# Substitutions in a nanobody directed at a cyanobacterial HEPN domain

The target is a HEPN domain-containing protein from Cyanobacteriota.

Target sequence: MNCQQQNLMSKATESLEAAKLLRDNQYFDYSVSRAYYTMFYLAEAFLEGEAKTFSSHTAVISAFGRDFAKLGKVPREFHRFLIDAQSLRQTGDYGKFQAISAYQANQQIENATKFLTFARDYFKEF

Starting nanobody, numbered sequentially along its chain: DVQLVESGGGLVQPGGSLRLSCAASESKFSSYAMAWYRQGPGEQRELVAVILRDGDTDYADSVKGRFTISRDNAKNMVYLLMSNLRPEDTAVYYCNRLGKGPWGQGTQVTVSS

The two are predicted to dock like this:
Amino acid sequence: MNCQQQNLMSKATESLEAAKLLRDNQYFDYSVSRAYYTMFYLAEAFLEGEAKTFSSHTAVISAFGRDFAKLGKVPREFHRFLIDAQSLRQTGDYGKFQAISAYQANQQIENATKFLTFARDYFKEF
Amino acid sequence: DVQLVESGGGLVQPGGSLRLSCAASESKFSSYAMAWYRQGPGEQRELVAVILRDGDTDYADSVKGRFTISRDNAKNMVYLLMSNLRPEDTAVYYCNRLGKGPWGQGTQVTVSS
Repeated sequence: MNCQQQNLMSKATESLEAAKLLRDNQYFDYSVSRAYYTMFYLAEAFLEGEAKTFSSHTAVISAFGRDFAKLGKVPREFHRFLIDAQSLRQTGDYGKFQAISAYQANQQIENATKFLTFARDYFKEF
Repeated sequence: DVQLVESGGGLVQPGGSLRLSCAASESKFSSYAMAWYRQGPGEQRELVAVILRDGDTDYADSVKGRFTISRDNAKNMVYLLMSNLRPEDTAVYYCNRLGKGPWGQGTQVTVSS
């Protein structure tokens, strides 16, 4: 891994730790946002390995899907996790009547954990 | 043994600005995610802003675009820049590590015409 990939992996780890702490304190909206950023930073770490940078979250998510998930370089579920996490984060960001549930926060943390575990194994050979 | 001292509150008109400061005595301040909370009259304490160890931030929807949390690890300081203040921002503001812990006395912010 290059220095930027190491930094992105560290940011992902930090975000997942924060997501768990926020969930444990019942700040579920904040928790799902941090779980999203965990997976977003992981996607950026994969793309950085191909020297690709992007100016928006949508561009990152699309490129990860196109260049990694569609090509079978990573399990397709991680692209789906990222899409679903972005959608759930936007729901929480609108301040809607409906609160993000503990169940939703737990699901997002589990998904982010799977993705982080995969990414760590993937990058340790490089 | 963490001591947290909030300051910078006061009386301000709607649309005004204030900058809150939080001084921490903890020598490993940079090892913690930090947060600002607020508690209005008769209300529960709510999380307003978070800043992670690496500088990433999160905000309550009610303050997004108006409040900015920042930190200075060399000085063990956390700040909350509040702009375009509204009467509903009236509260006692507290800083702390993200999570539960001992609370300082807070700093009062009153937004009134």

All structures and binding effects described here are computed, not measured.

## D54E and L98P

Carrying D54E and L98P, the binder is predicted to attach far less firmly than the starting design, our baseline. In that design, D54 in CDR2 forms a salt bridge with target K11, and L98 in CDR3 packs against target L21 and L22. Glutamate lengthens the acidic side chain, while proline shortens the hydrophobic one and constrains its loop. Either could disturb the fit, but the mutant has no reliable pose to examine.

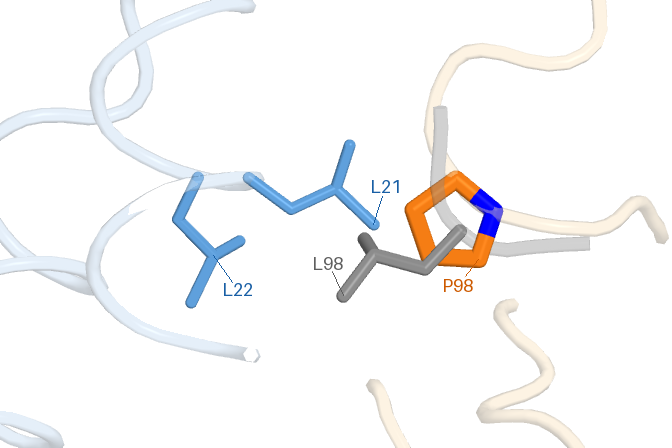
L98P overlaid on the baseline pose near target L21 and L22, with the old side chain gray, the new one orange and target residues blue. Here and below, any dashes link polar atoms that lie close in one sampled model; only those that persist from model to model count as bonds in the text.

## L98F and G99D

Following L98F and G99D, the binder is expected to bind much more weakly, and its placement is uncertain. Phenylalanine may be too bulky for the leucine's place against target L21 and L22. Aspartate adds charge and restricts the CDR3 backbone where glycine only grazes target N25. The two effects cannot be separated.

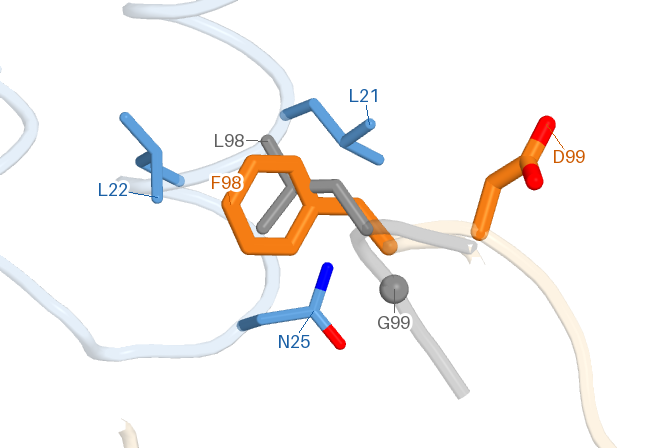
L98F and G99D overlaid on the baseline pose beside target L21, L22 and N25.

## D58N and L98N

Built from the baseline, the D58N/L98N mutant is predicted to be by far the weaker binder, with no dependable pose. D58 in CDR2 lies against target Y30 and pairs with target R34, a salt bridge that neutral asparagine cannot make. At position 98, asparagine offers a polar amide to two target leucines. Both substitutions plausibly cost something.

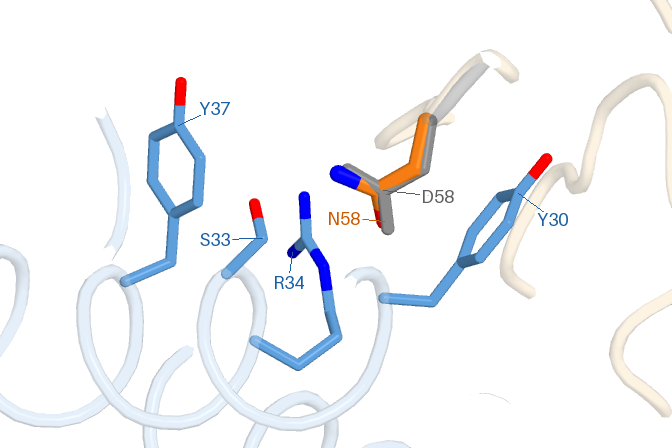
D58N overlaid on the baseline pose near target Y30, S33, R34 and Y37.

## D56L and T57Y

With D56L and T57Y in CDR2, the modelled attachment is far less firm, and no clear pose emerges. D56 forms salt bridges with target K11 and R34 and a hydrogen bond with Y41, none of which a leucine side chain can supply. T57 only brushes target R34, so the larger tyrosine's share in the result is unknown.

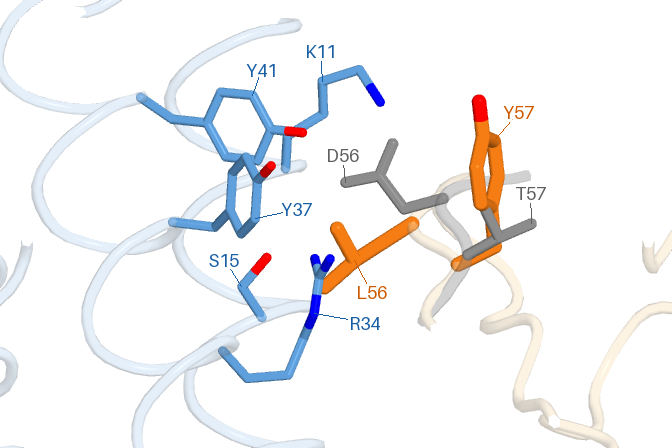
D56L and T57Y overlaid on the baseline pose among target K11, S15, R34, Y37 and Y41.

## L52Q

Following L52Q alone, predicted binding is much weaker. L52 in CDR2 packs against target A18 and R34, and the glutamine mutant cannot be placed with confidence. Alanine's methyl group and arginine's hydrocarbon stem both suit a nonpolar neighbor, so the likely inference is that an amide fits poorly between them.

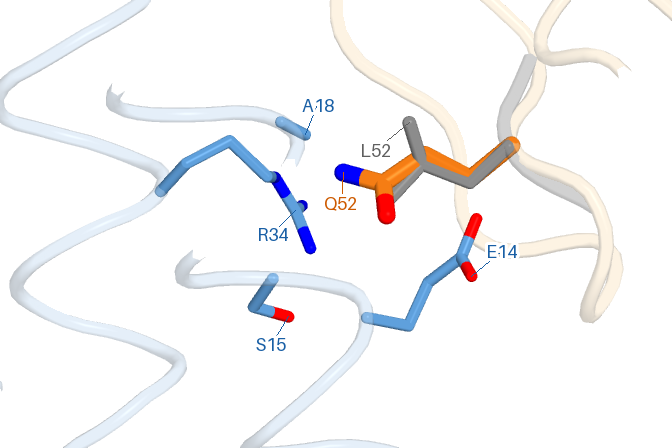
L52Q overlaid on the baseline pose near target E14, S15, A18 and R34.

## L52G and D54E

The L52G/D54E mutant is computed to be a far weaker binder than the baseline and also lacks a trustworthy pose. Glycine removes the side chain that meets target A18 and R34. This could explain the loss, although the longer glutamate may also upset the pairing of position 54 with target K11.

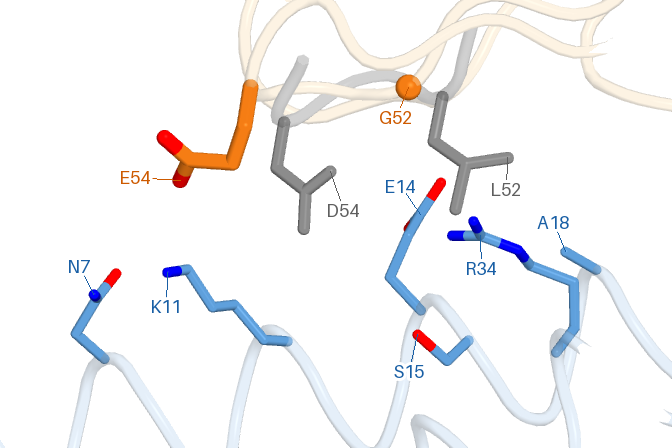
L52G and D54E with target N7, K11, E14, S15, A18 and R34.

## D56Q

Carrying D56Q, the binder is predicted to attach more firmly, and this mutant becomes the baseline. Glutamine gives up the salt bridges to target K11 and R34, but hydrogen-bonds to S15, R34 and Y41 and packs against Y41. Its extra reach and its ability to both donate and accept hydrogen bonds probably suit this polar cluster. The gain comes even though binder D54 loses its bridge to target K11 and now lies near the like-charged E14.

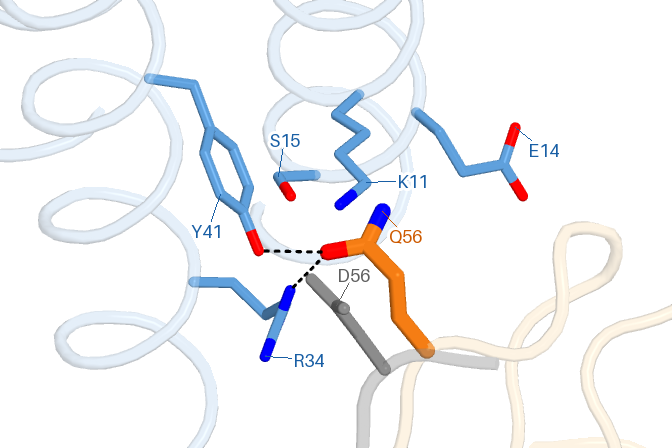
D56Q with target K11, E14, S15, R34 and Y41.

## A33I and D54N

Following A33I and D54N, the binder is expected to bind more strongly, and both substitutions enter the baseline. A33 in CDR1 makes no steady contact, whereas isoleucine reaches target A18 and L21. N54 still rests against target E14, now without charge repulsion. Binder T57 also gains a backbone hydrogen bond to target R34, and binder L98 adds contact with target Y27. Added packing and relieved repulsion are both plausible causes, but neither is isolated.

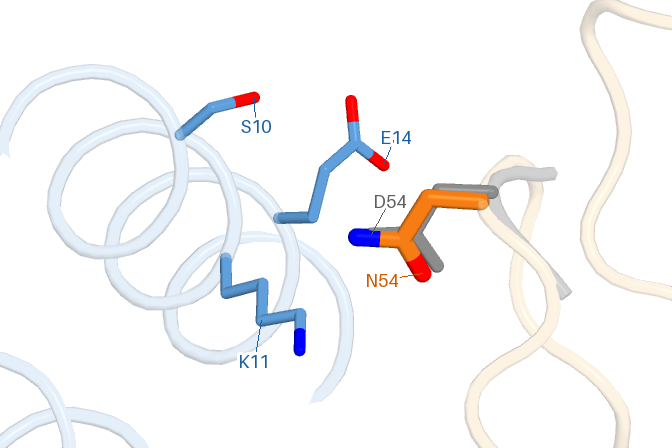
D54N with target S10, K11 and E14.

## L52I and G99K

Made from this baseline, the L52I/G99K mutant is predicted to be the weaker binder. L52 touches target E14, A18 and R34; isoleucine keeps only the first two, and neighboring binder R53 loses its packing on E14. K99, like glycine, merely skims target N25. The lost contacts suggest that branching nearer the backbone fits position 52 less well, though lysine may contribute.

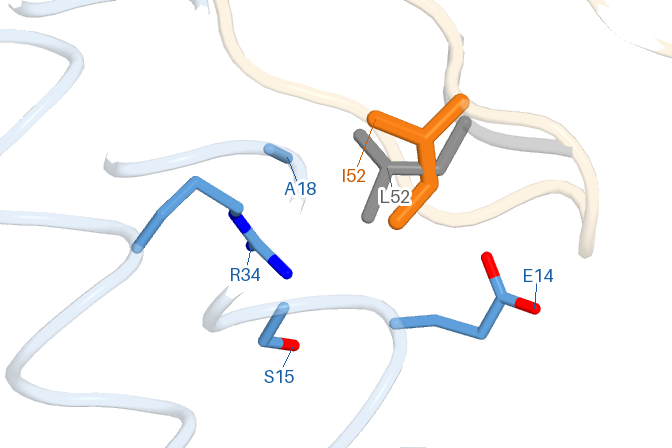
L52I with target E14, S15, A18 and R34.

## I33S and D58S

With I33S and D58S, the binder is modelled to attach far less firmly, and in a different pose. The substitutions remove I33's packing on target A18 and L21, and D58's packing on Y30 and R34 along with its salt bridge. Binder S33 instead hydrogen-bonds to target D121, while binder S58 touches target P75 and hydrogen-bonds to E77 and K114. These new contacts apparently do not compensate for the original fit.

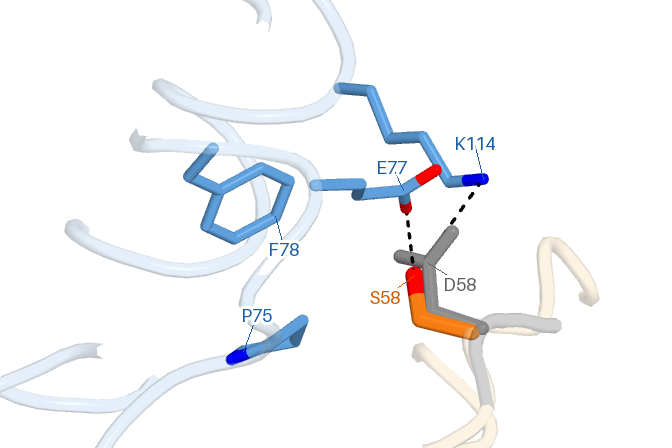
D58S, with the old binder overlaid on the new pose, near target P75, E77, F78 and K114.

## R53Y and G99P

Following R53Y and G99P, computed binding is much weaker, with no convincing pose. R53 in CDR2 packs against target E14 and forms a salt bridge with it, and tyrosine lacks the charge to do the same. Proline may also distort CDR3 where G99 passes target N25.

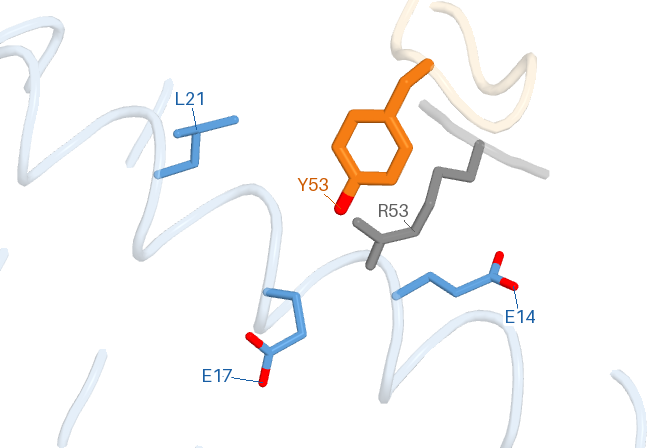
R53Y with target E14, E17 and L21.

## D58E and L98Y

The D58E/L98Y mutant is expected to be much the weaker binder beside the baseline, and its pose is unresolved. Glutamate retains the charge that pairs position 58 with target R34, although it is longer. Tyrosine makes the larger chemical change, bringing a bulky ring and a hydroxyl to where L98 meets target L21, L22 and Y27. It is the likelier cause, but this pair alone cannot establish that.

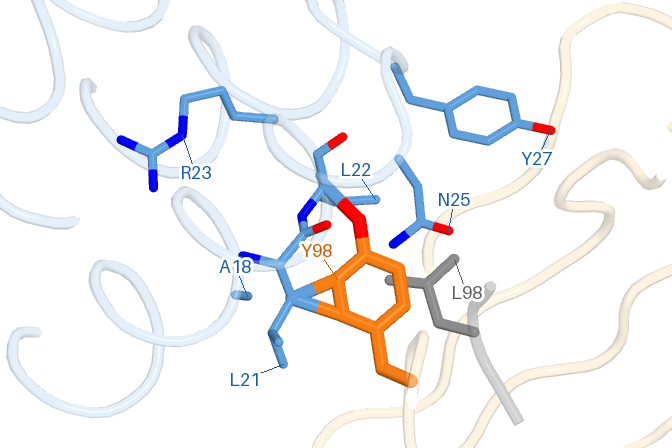
L98Y with target A18, L21, L22, R23, N25 and Y27.

## N54D and Y59F

Carrying N54D and Y59F in CDR2, the binder is predicted to attach more firmly, making this mutant the baseline. Position 54 returns to aspartate, again near the like-charged target E14, and F59 touches target Y30 as lightly as tyrosine does. Binder Q56 gains a hydrogen bond to the backbone of target K11, which may reflect a small shift of the loop. The substituted residues' own contacts do not explain the gain, and the result cautions against crediting the earlier one to D54N.

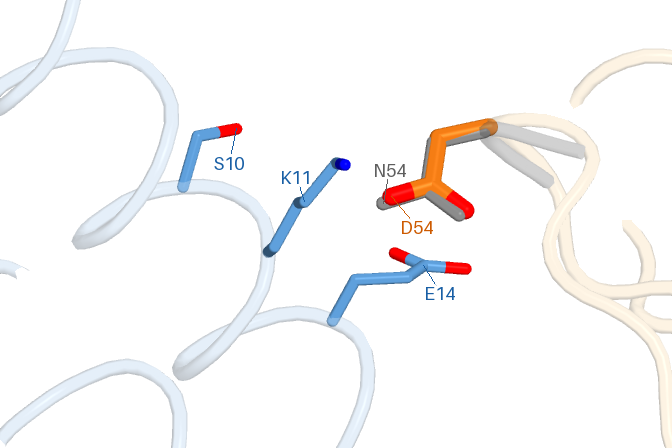
N54D with target S10, K11 and E14.

## R53Y and L98G

Following R53Y and L98G, the binder is expected to bind far more weakly and has no reliable placement. In the current baseline, R53 forms salt bridges with both target E14 and E17, which tyrosine cannot keep. Glycine removes the side chain covering target L21, L22 and Y27. Either loss might suffice.

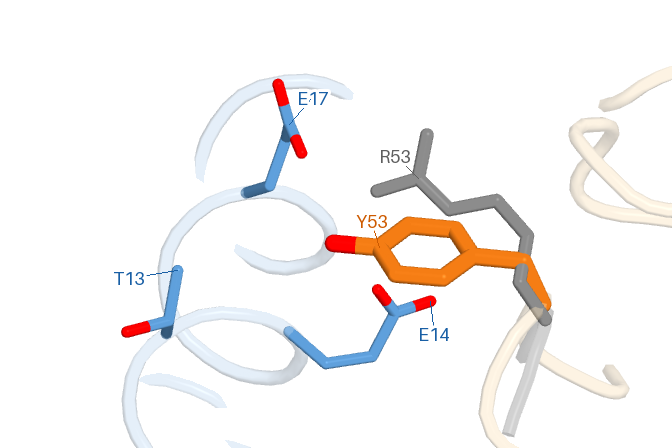
R53Y overlaid on the baseline pose near target T13, E14 and E17.

## I33F and T57L

The I33F/T57L mutant is predicted to be neither appreciably stronger nor weaker than the baseline, which is retained. I33 here packs only on target A18, whereas phenylalanine also reaches E14, E17 and L21. L57 makes a backbone hydrogen bond to target R34, which T57 only grazes, and binder D54 adds one to target E14. However, binder L98 loses contact with target Y27, so gains and losses may offset each other.

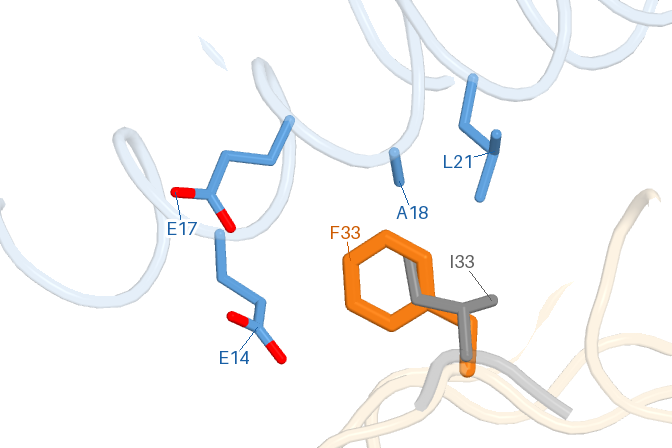
I33F with target E14, E17, A18 and L21.

## D58E and G99I

With D58E and G99I, the binder is modelled to attach about as firmly as before, and the baseline is kept. E58 preserves the packing on target Y30 and the salt bridge to R34, and adds a hydrogen bond to target S33. Binder Q56 loses its bond to target S15, while I99, like glycine, hardly engages target N25. The tolerance of glutamate here strengthens the inference that L98Y causes the earlier D58E/L98Y loss.

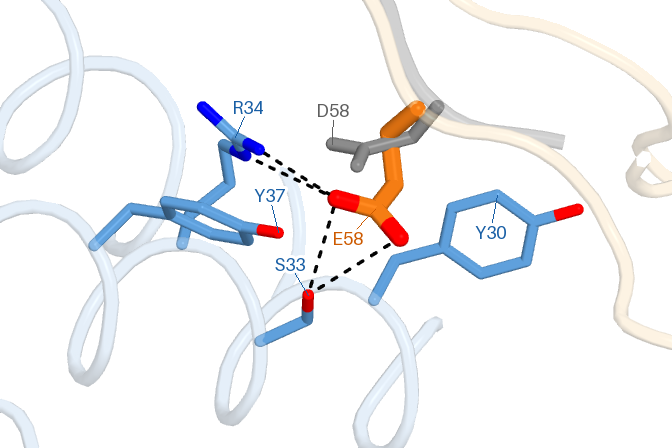
D58E with target Y30, S33, R34 and Y37.

## The resulting design

The best design overall carries A33I, D56Q and Y59F, with position 54 back at its original aspartate. It is predicted to bind far better than the starting nanobody, with a confidently modelled interface.

Final sequence: DVQLVESGGGLVQPGGSLRLSCAASESKFSSYIMAWYRQGPGEQRELVAVILRDGQTDFADSVKGRFTISRDNAKNMVYLLMSNLRPEDTAVYYCNRLGKGPWGQGTQVTVSS

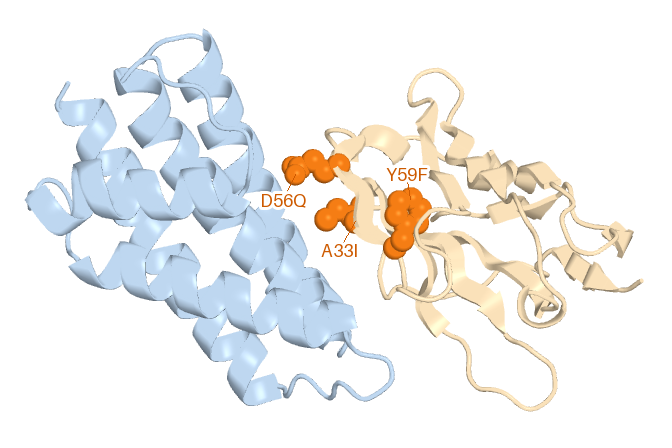
The whole final complex, with the target pale blue, the binder pale orange and side chains that differ from the start as orange spheres.

## What the predictions favor against this target

The predictions favor hydrophobic side chains over the target's A18, L21, L22 and Y27. Leucine is preferred at binder position 52, beside target A18 and R34, and at 98, against the other three. Every replacement of L98 accompanies a large predicted loss, though always with a second substitution. Binder position 33 accommodates isoleucine or phenylalanine.

The polar surface calls for specific partners: arginine at binder position 53 for target E14 and E17, glutamine at 56 for S15, R34 and Y41, and an acid at 58 for R34. Only at 56 is a predicted gain traced to a single substitution. Binder position 54 accepts aspartate or asparagine, and F59 is retained without a clear contact-based reason.

Other supporting contacts go untested. Binder L47, V50 and A60 engage target Y30, with L47 also touching Y27, and binder K64 pairs with target D93.

The predictions argue against a polar side chain at binder position 52 and, less conclusively, against a hydrophobic one at 56, loss of charge at 53 or 58, and departing from leucine at 52 or 98.